# Nanobody design against SoxS

The target was SoxS, the superoxide response transcriptional regulator of Enterobacterales.

Target sequence: MSHQQIVQTLIEWIDEHIDQPLNIDVVARKSGYSKWYLQRMFRQVMHQTLGDYIRQRRLSMAAVELRTTQRPIFDIAMDLGYVSQQTFSRVFRREFDRTPSDYRHQISA

Starting nanobody, numbered sequentially along the chain: QVQLVESGGGLVQAGGSLRLSCAASGFSLSYVPLAWYRQAPGKEREWVAAILSSPSRIKYADSVKGRFTISRDNAKNTVYLQMNSLKPEDTAVYYCYVVDGREYWGQGTQVTVSA

The two are predicted to dock like this:
């Protein structure tokens, strides 16, 4: 398989399991590749690390859900695999420059 | 680099149907959470339908449930909003909204439903 095909298969698996504990060790064991080789392929194809991809994917899912539901922020964070709402809020604010609550109520034009 | 282009709007009689498209360039829509919003004259943008990634967690605003269907065609890198049983209150500019590390909005497509 090409590096592109391998990475695409991994992305599909990651997205299907995005609400579970995921890190480079878990993905490496599932795929059978070393962590170093996996990261190299991922950077080559996706231009970011696997960990950055997972974080960005989770934050993007949260951003849409915050503005399309009234689900408690705690529930959104837990469903996306964060260990606490505090951790989720800190990471979200770093990426979107607003708390999850502010983001939910301030729709950009 | 990243662009979202909505199309498929127009004028339609109440009870009719339209299909809106949102085509993406500069990134893949295949696992990206996305939504359709609409804005009627003099009102704030409001959420209409969303896909929260795969496996698809699809959600609809109560006002459109049973009438609108959101879907995605990965081969065309396009998301659709099928709007059936249209009502005059569905008249609005419809926007595609996508988050892939950053939020992106399309420029909108006008839907006008005549009585």
């Amino acid at each position: 398989m090409s590096h592109q095909q391998i990475v695409q298969t991994l992305i599909e698996w990651i997205d299907e399991h995005i609400d579970q504990p995921l890190n480079i060790d878990v993905v490496a064991r599932k795929s059978g590749y070393s962590k170093w080789y996996l990261q190299r392929m991922f950077r080559q194809v996706m231009h970011q690390t696997l960990g950055d991809y997972i974080r960005q994917r989770r934050l993007s899912m949260a951003a849409v859900e915050l503005r399309t539901t009234q689900r408690p922020i705690f529930d959104i964070a837990m469903d996306l695999g964060y260990v606490s709402q505090q951790t989720f809020s800190r990471v979200f604010r770093r990426e979107f420059d607003r708390t999850p609550s502010d983001y939910r109520h301030q729709i950009s034009a | 680099q990243v662009q979202l282009v909505e199309s498929g709007g127009g004028l339609v009689q109440a009870g009719g149907s339209l299909r809106l498209s949102c085509a993406a360039s500069g990134f893949s829509l295949s696992y990206v959470p996305l939504a359709w919003y609409r804005q009627a004259p003099g009102k704030e943008r409001e959420w209409v339908a969303a896909i929260l990634s795969s496996p698809s967690r699809i959600k609809y605003a109560d006002s459109v449930k049973g009438r609108f269907t959101i879907s995605r065609d990965n081969a065309k890198n396009t998301v659709y909003l099928q709007m059936n049983s249209l009502k005059p209150e569905d008249t609005a500019v419809y926007y595609c909204y996508v988050v892939d590390g950053r939020e992106y909005w399309g420029q909108g497509t006008q839907v006008t439903v005549s009585a």

All structures and effects on binding described here were computed, not measured.

## 1. L34P/E103Q

With L34P/E103Q in place, predicted binding was weaker than for the parent, the starting design. The variant could not be placed reliably on SoxS. Binder L34 had only grazed target V64, whereas binder E103 had formed salt bridges with target R67 and R98 and a hydrogen bond with target Y103. Losing that charge may have hurt, but so may a proline in the β-strand.

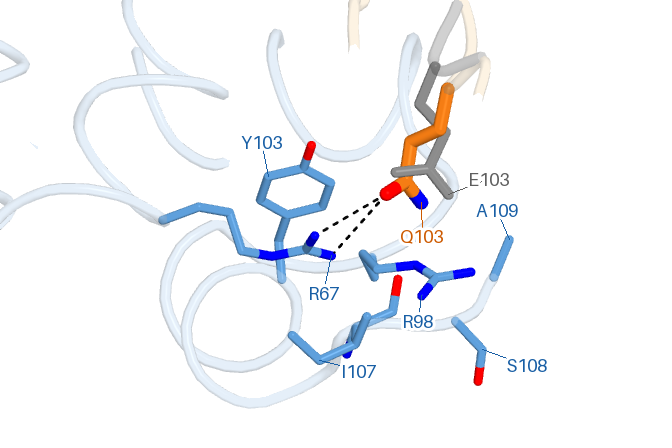
E103Q near target R67, R98 and Y103, with the old side chain gray, the new one orange and target residues blue. Here and below, any dashes link polar atoms that lie close in one sampled model; the discussion ignores those that don't recur across predictions.

## 2. Y31F/A50I

When Y31F/A50I was introduced, the modelled complex was about as tight as before. In CDR1, F31 traded the tyrosine's packing on target E12 and D15 for Q8 and I11, and its backbone hydrogen-bonded to target R57. In CDR2, I50 reached target V64 as well as T68. Contacts with target Q56, E65 and T69 disappeared, perhaps cancelling these gains.

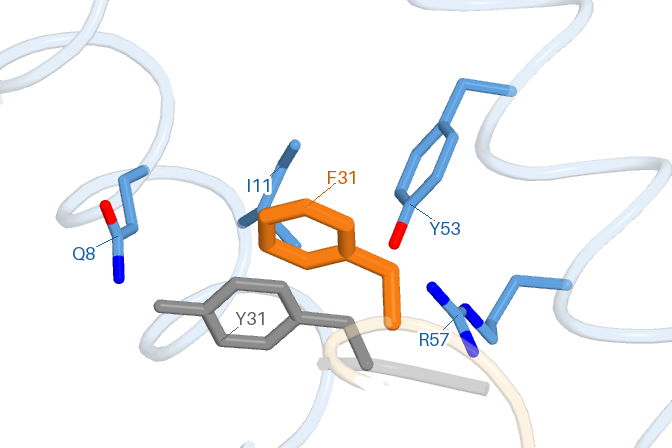
Y31F near target Q8, I11 and R57, with the old binder laid onto the new pose.

## 3. P33G

Following P33G, the binder was predicted to bind more weakly. No dependable pose emerged. The proline had rested against S60, M61 and V64 on a target helix, so glycine probably both removed nonpolar packing and loosened CDR1.

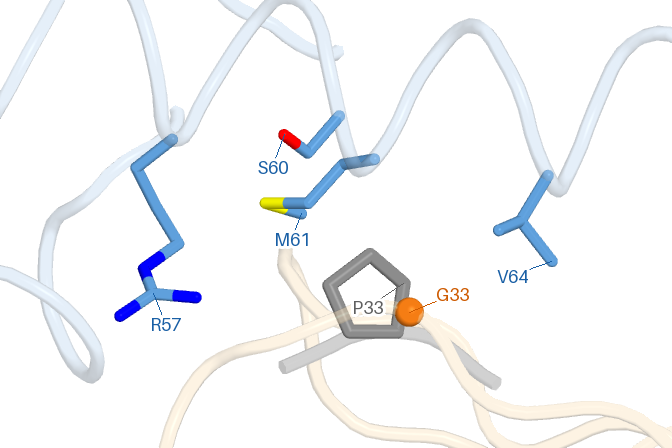
P33G near target S60, M61 and V64, with the variant laid onto the parent's pose.

## 4. G101R

Modelling suggested that, upon G101R, the binder roughly retained its affinity. The CDR3 glycine's backbone hydrogen bond to target S60 gave way to arginine packing on target Q56 and hydrogen-bonding to Q48. Binder W47 gained a hydrogen bond to the target T68 backbone, while binder D100 lost its own to Q56. The exchange appeared even, and the parent was kept.

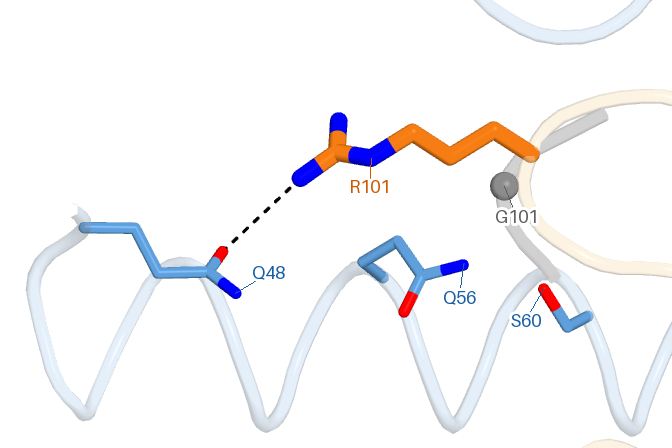
G101R near target Q48, Q56 and S60.

## 5. L52W

The predicted affinity of L52W was diminished relative to the parent. The CDR2 leucine had lain against target V64 and E65, and with tryptophan the pose became uncertain. The indole was probably too large for a site so close to the helix.

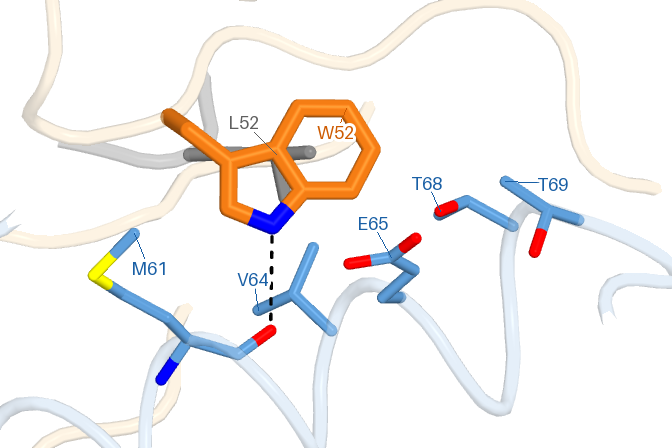
L52W near target M61, V64 and E65.

## 6. R57S

Following R57S, the complex showed essentially unchanged predicted binding. Binder R57, in CDR2, had only brushed target M61 and E65, and serine made no lasting contact, although binder W105 picked up packing on target S108. The arginine apparently contributed little in this parent, but it stayed.

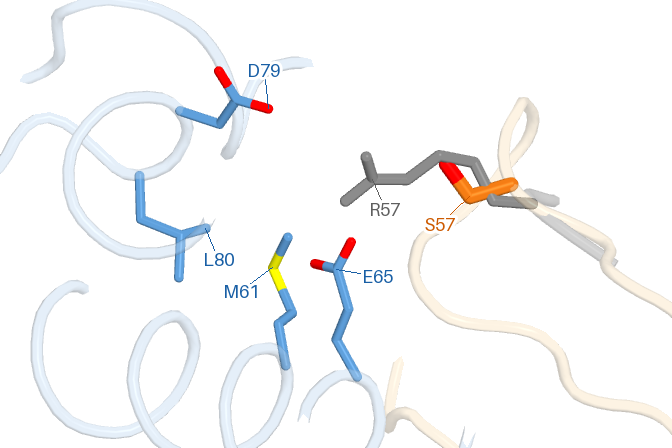
Binder R57S near target M61 and E65.

## 7. Y31G

With Y31G in place, predicted binding was stronger, and this variant became the parent. The tyrosine's packing on target E12 and D15 vanished, as did binder D100's hydrogen bond to target Q56, while the glycine backbone hydrogen-bonded to target R57. F31 had made that bond in step 2 without a net gain, so shedding the ring may also have helped CDR1 settle.

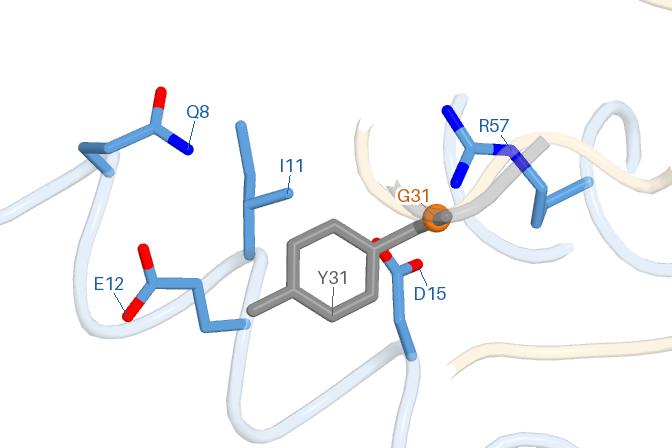
Y31G near target E12, D15 and R57.

## 8. R57K/E103R

When R57K/E103R was introduced, the predicted complex was far weaker. Its geometry was unreliable. In the new parent, binder R57 had paired with target E65 while lying near the like-charged R71. Lysine preserved that charge, whereas E103R put a positive residue where glutamate had engaged target R67 and R98. Repulsion there was the likelier cause, though the mutations were not separated.

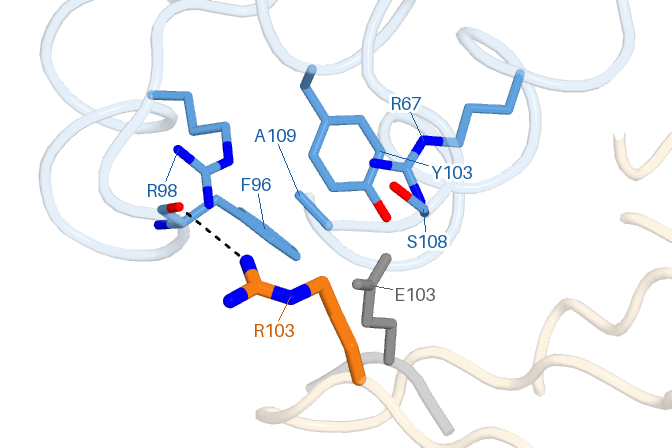
E103R near target R67, R98 and Y103.

## 9. V99Q

Following V99Q, the binder was expected to bind much more weakly. The model found no trustworthy pose. In CDR3, V99 had nestled among target S60, A63, V64 and F96, a largely nonpolar patch that probably could not accommodate a longer side chain or satisfy its amide.

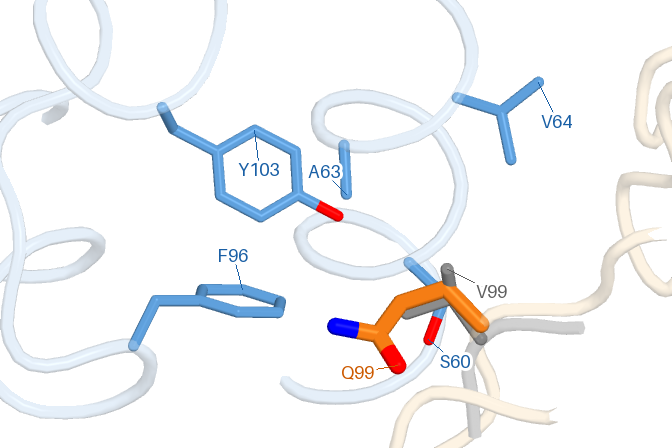
V99Q near target S60, A63, V64 and F96.

## 10. S54F/D100E

Modelling suggested that, upon S54F/D100E, affinity stayed about the same. Like the serine, F54 only skimmed target D15 and E16. The longer E100 formed a salt bridge with target R57, which aspartate had barely reached, and binder R57 paired with target D19. However, binder G101 lost its backbone hydrogen bond to target S60. Neither mutation was carried forward.

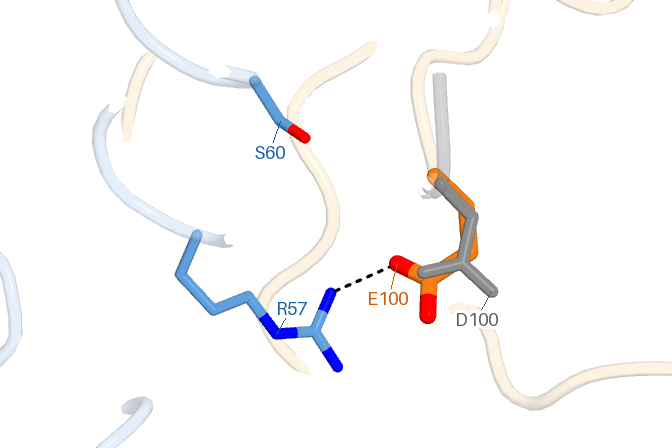
D100E near target R57 and S60.

## 11. P55D/G101R

The predicted affinity of P55D/G101R improved on the parent, and both mutations were kept. In CDR2, P55 had packed on target E16, whereas D55 made no persistent contact. R101 again engaged target Q48 and Q56, this time preserving the backbone hydrogen bond to S60. Binder R57 switched from target E65 to D19, away from R71. G101R alone had been neutral in an earlier parent, so the gain could not be assigned to either mutation.

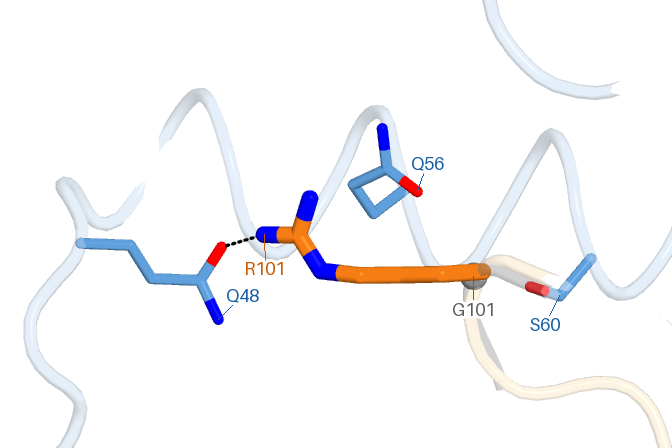
G101R near target Q48, Q56 and S60.

## 12. E103L

Following E103L, the complex showed severely impaired predicted binding. No convincing pose remained. Leucine could replace neither the salt bridges to target R67 and R98 nor the hydrogen bond to target Y103. This single mutation isolated the glutamate's importance and, consistent with steps 1 and 8, suggested a need for negative charge.

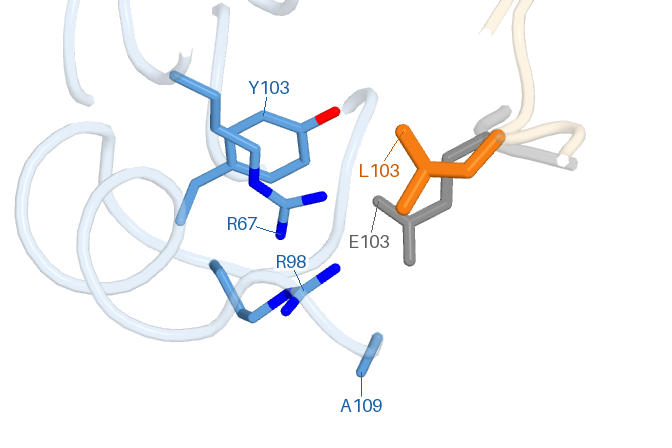
E103L near target R67, R98 and Y103.

## 13. D100V

With D100V in place, predicted binding was far weaker than for the parent. Aspartate had only grazed target S60, and valine did little more at Q56 and S60. A backbone hydrogen bond to S60 passed from binder R101 to V99, and binder Y97 lost its packing on target V64. These small shifts did not explain the large drop. Since glutamate had been tolerated, CDR3 may have needed a polar or unbranched residue here.

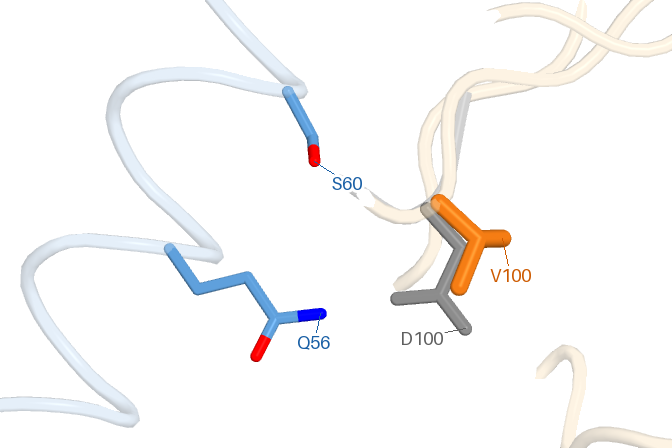
D100V near target Q56 and S60.

## 14. R102Y

When R102Y was introduced, the modelled complex was much weaker. The CDR3 arginine had made only glancing contact with target F96, and tyrosine held none. Binder R101 gained a salt bridge with target E95 but lost its backbone hydrogen bond to S60, and binder Y97 again left target V64. An indirect effect on loop shape was plausible, but the contacts left the size of the loss unexplained.

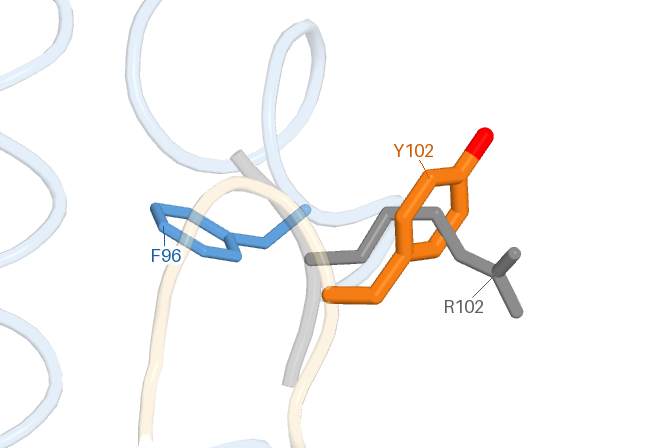
R102Y near target F96.

## 15. L52I

Following L52I, the binder was predicted to bind more strongly, giving a new parent. Leucine had packed on target V64, while isoleucine packed on E65. Binder S54 gained a hydrogen bond to the target D15 backbone, and binder R57 regained its salt bridge with E65, despite again approaching target R71. Unlike tryptophan, isoleucine changed shape without adding bulk, which may have seated CDR2 better.

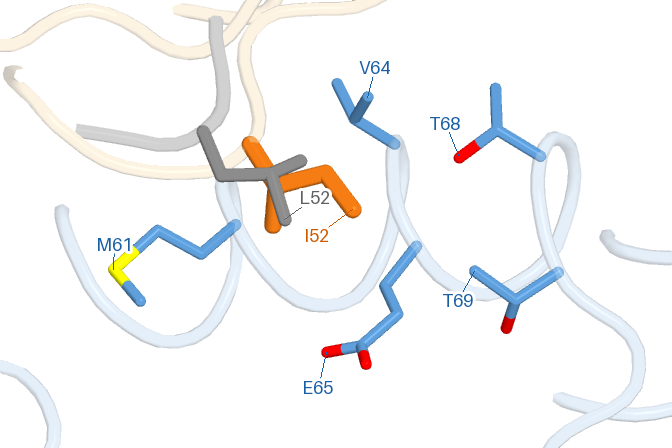
L52I near target V64 and E65.

## 16. Y97H

Modelling suggested that, upon Y97H, the binder gained affinity, and the mutation was kept. The CDR3 tyrosine had packed on target V64 and hydrogen-bonded to target R67 and Y103, whereas histidine only brushed the latter pair. Binder S54 also lost its contacts with target D15. The contacts therefore did not account for the gain, although a smaller ring might have eased crowding.

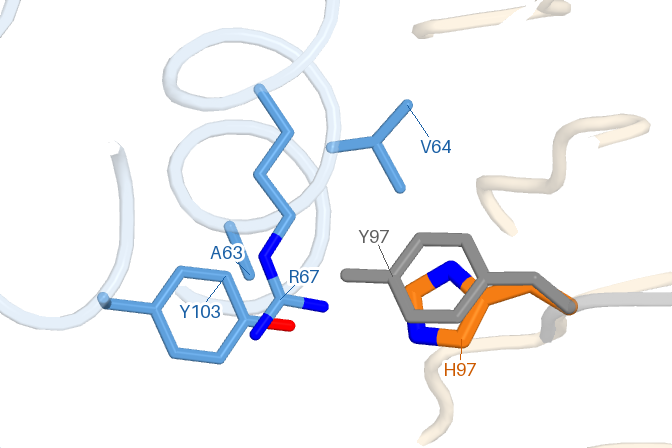
Y97H near target V64, R67 and Y103.

## The resulting design

The best design combined Y31G, L52I, P55D, Y97H and G101R. It had a confidently modelled interface and was predicted to bind far better than the starting nanobody.

Final sequence: QVQLVESGGGLVQAGGSLRLSCAASGFSLSGVPLAWYRQAPGKEREWVAAIISSDSRIKYADSVKGRFTISRDNAKNTVYLQMNSLKPEDTAVYYCHVVDRREYWGQGTQVTVSA

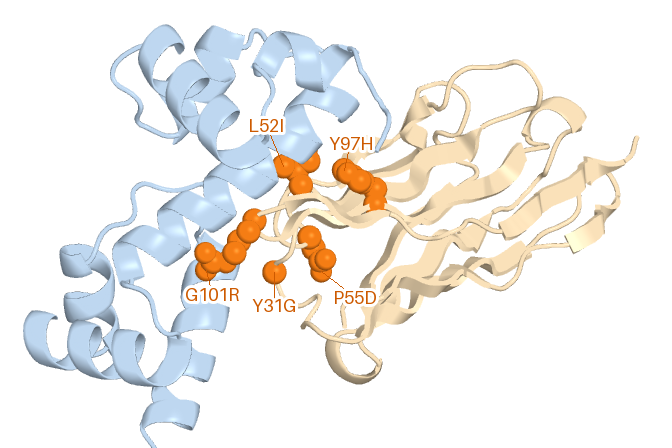
The final complex, with the target pale blue, the binder pale orange and side chains that differ from the start shown as orange spheres.

## What SoxS wants from a binder

The predictions favored compact nonpolar side chains against the target helix bearing S60, M61, A63 and V64, with binder P33 on its surface and V99 reaching toward target F96. They also favored an acid at binder position 103, facing target R67 and R98. Around this core, binder Y37, R45 and W105 packed on target I107, and W47 and A50 on T68, although only A50 was varied.

Further gains came from glycine at binder position 31, whose backbone met target R57, isoleucine at 52 against target E65, and histidine at 97. D55 and R101 were supported only as a pair.

The predictions argued against removing or reversing the charge of binder E103, or placing glycine at 33, tryptophan at 52 or glutamine at 99. Valine at 100 and tyrosine at 102 were also strongly disfavored, even though the residues they replaced scarcely touched SoxS.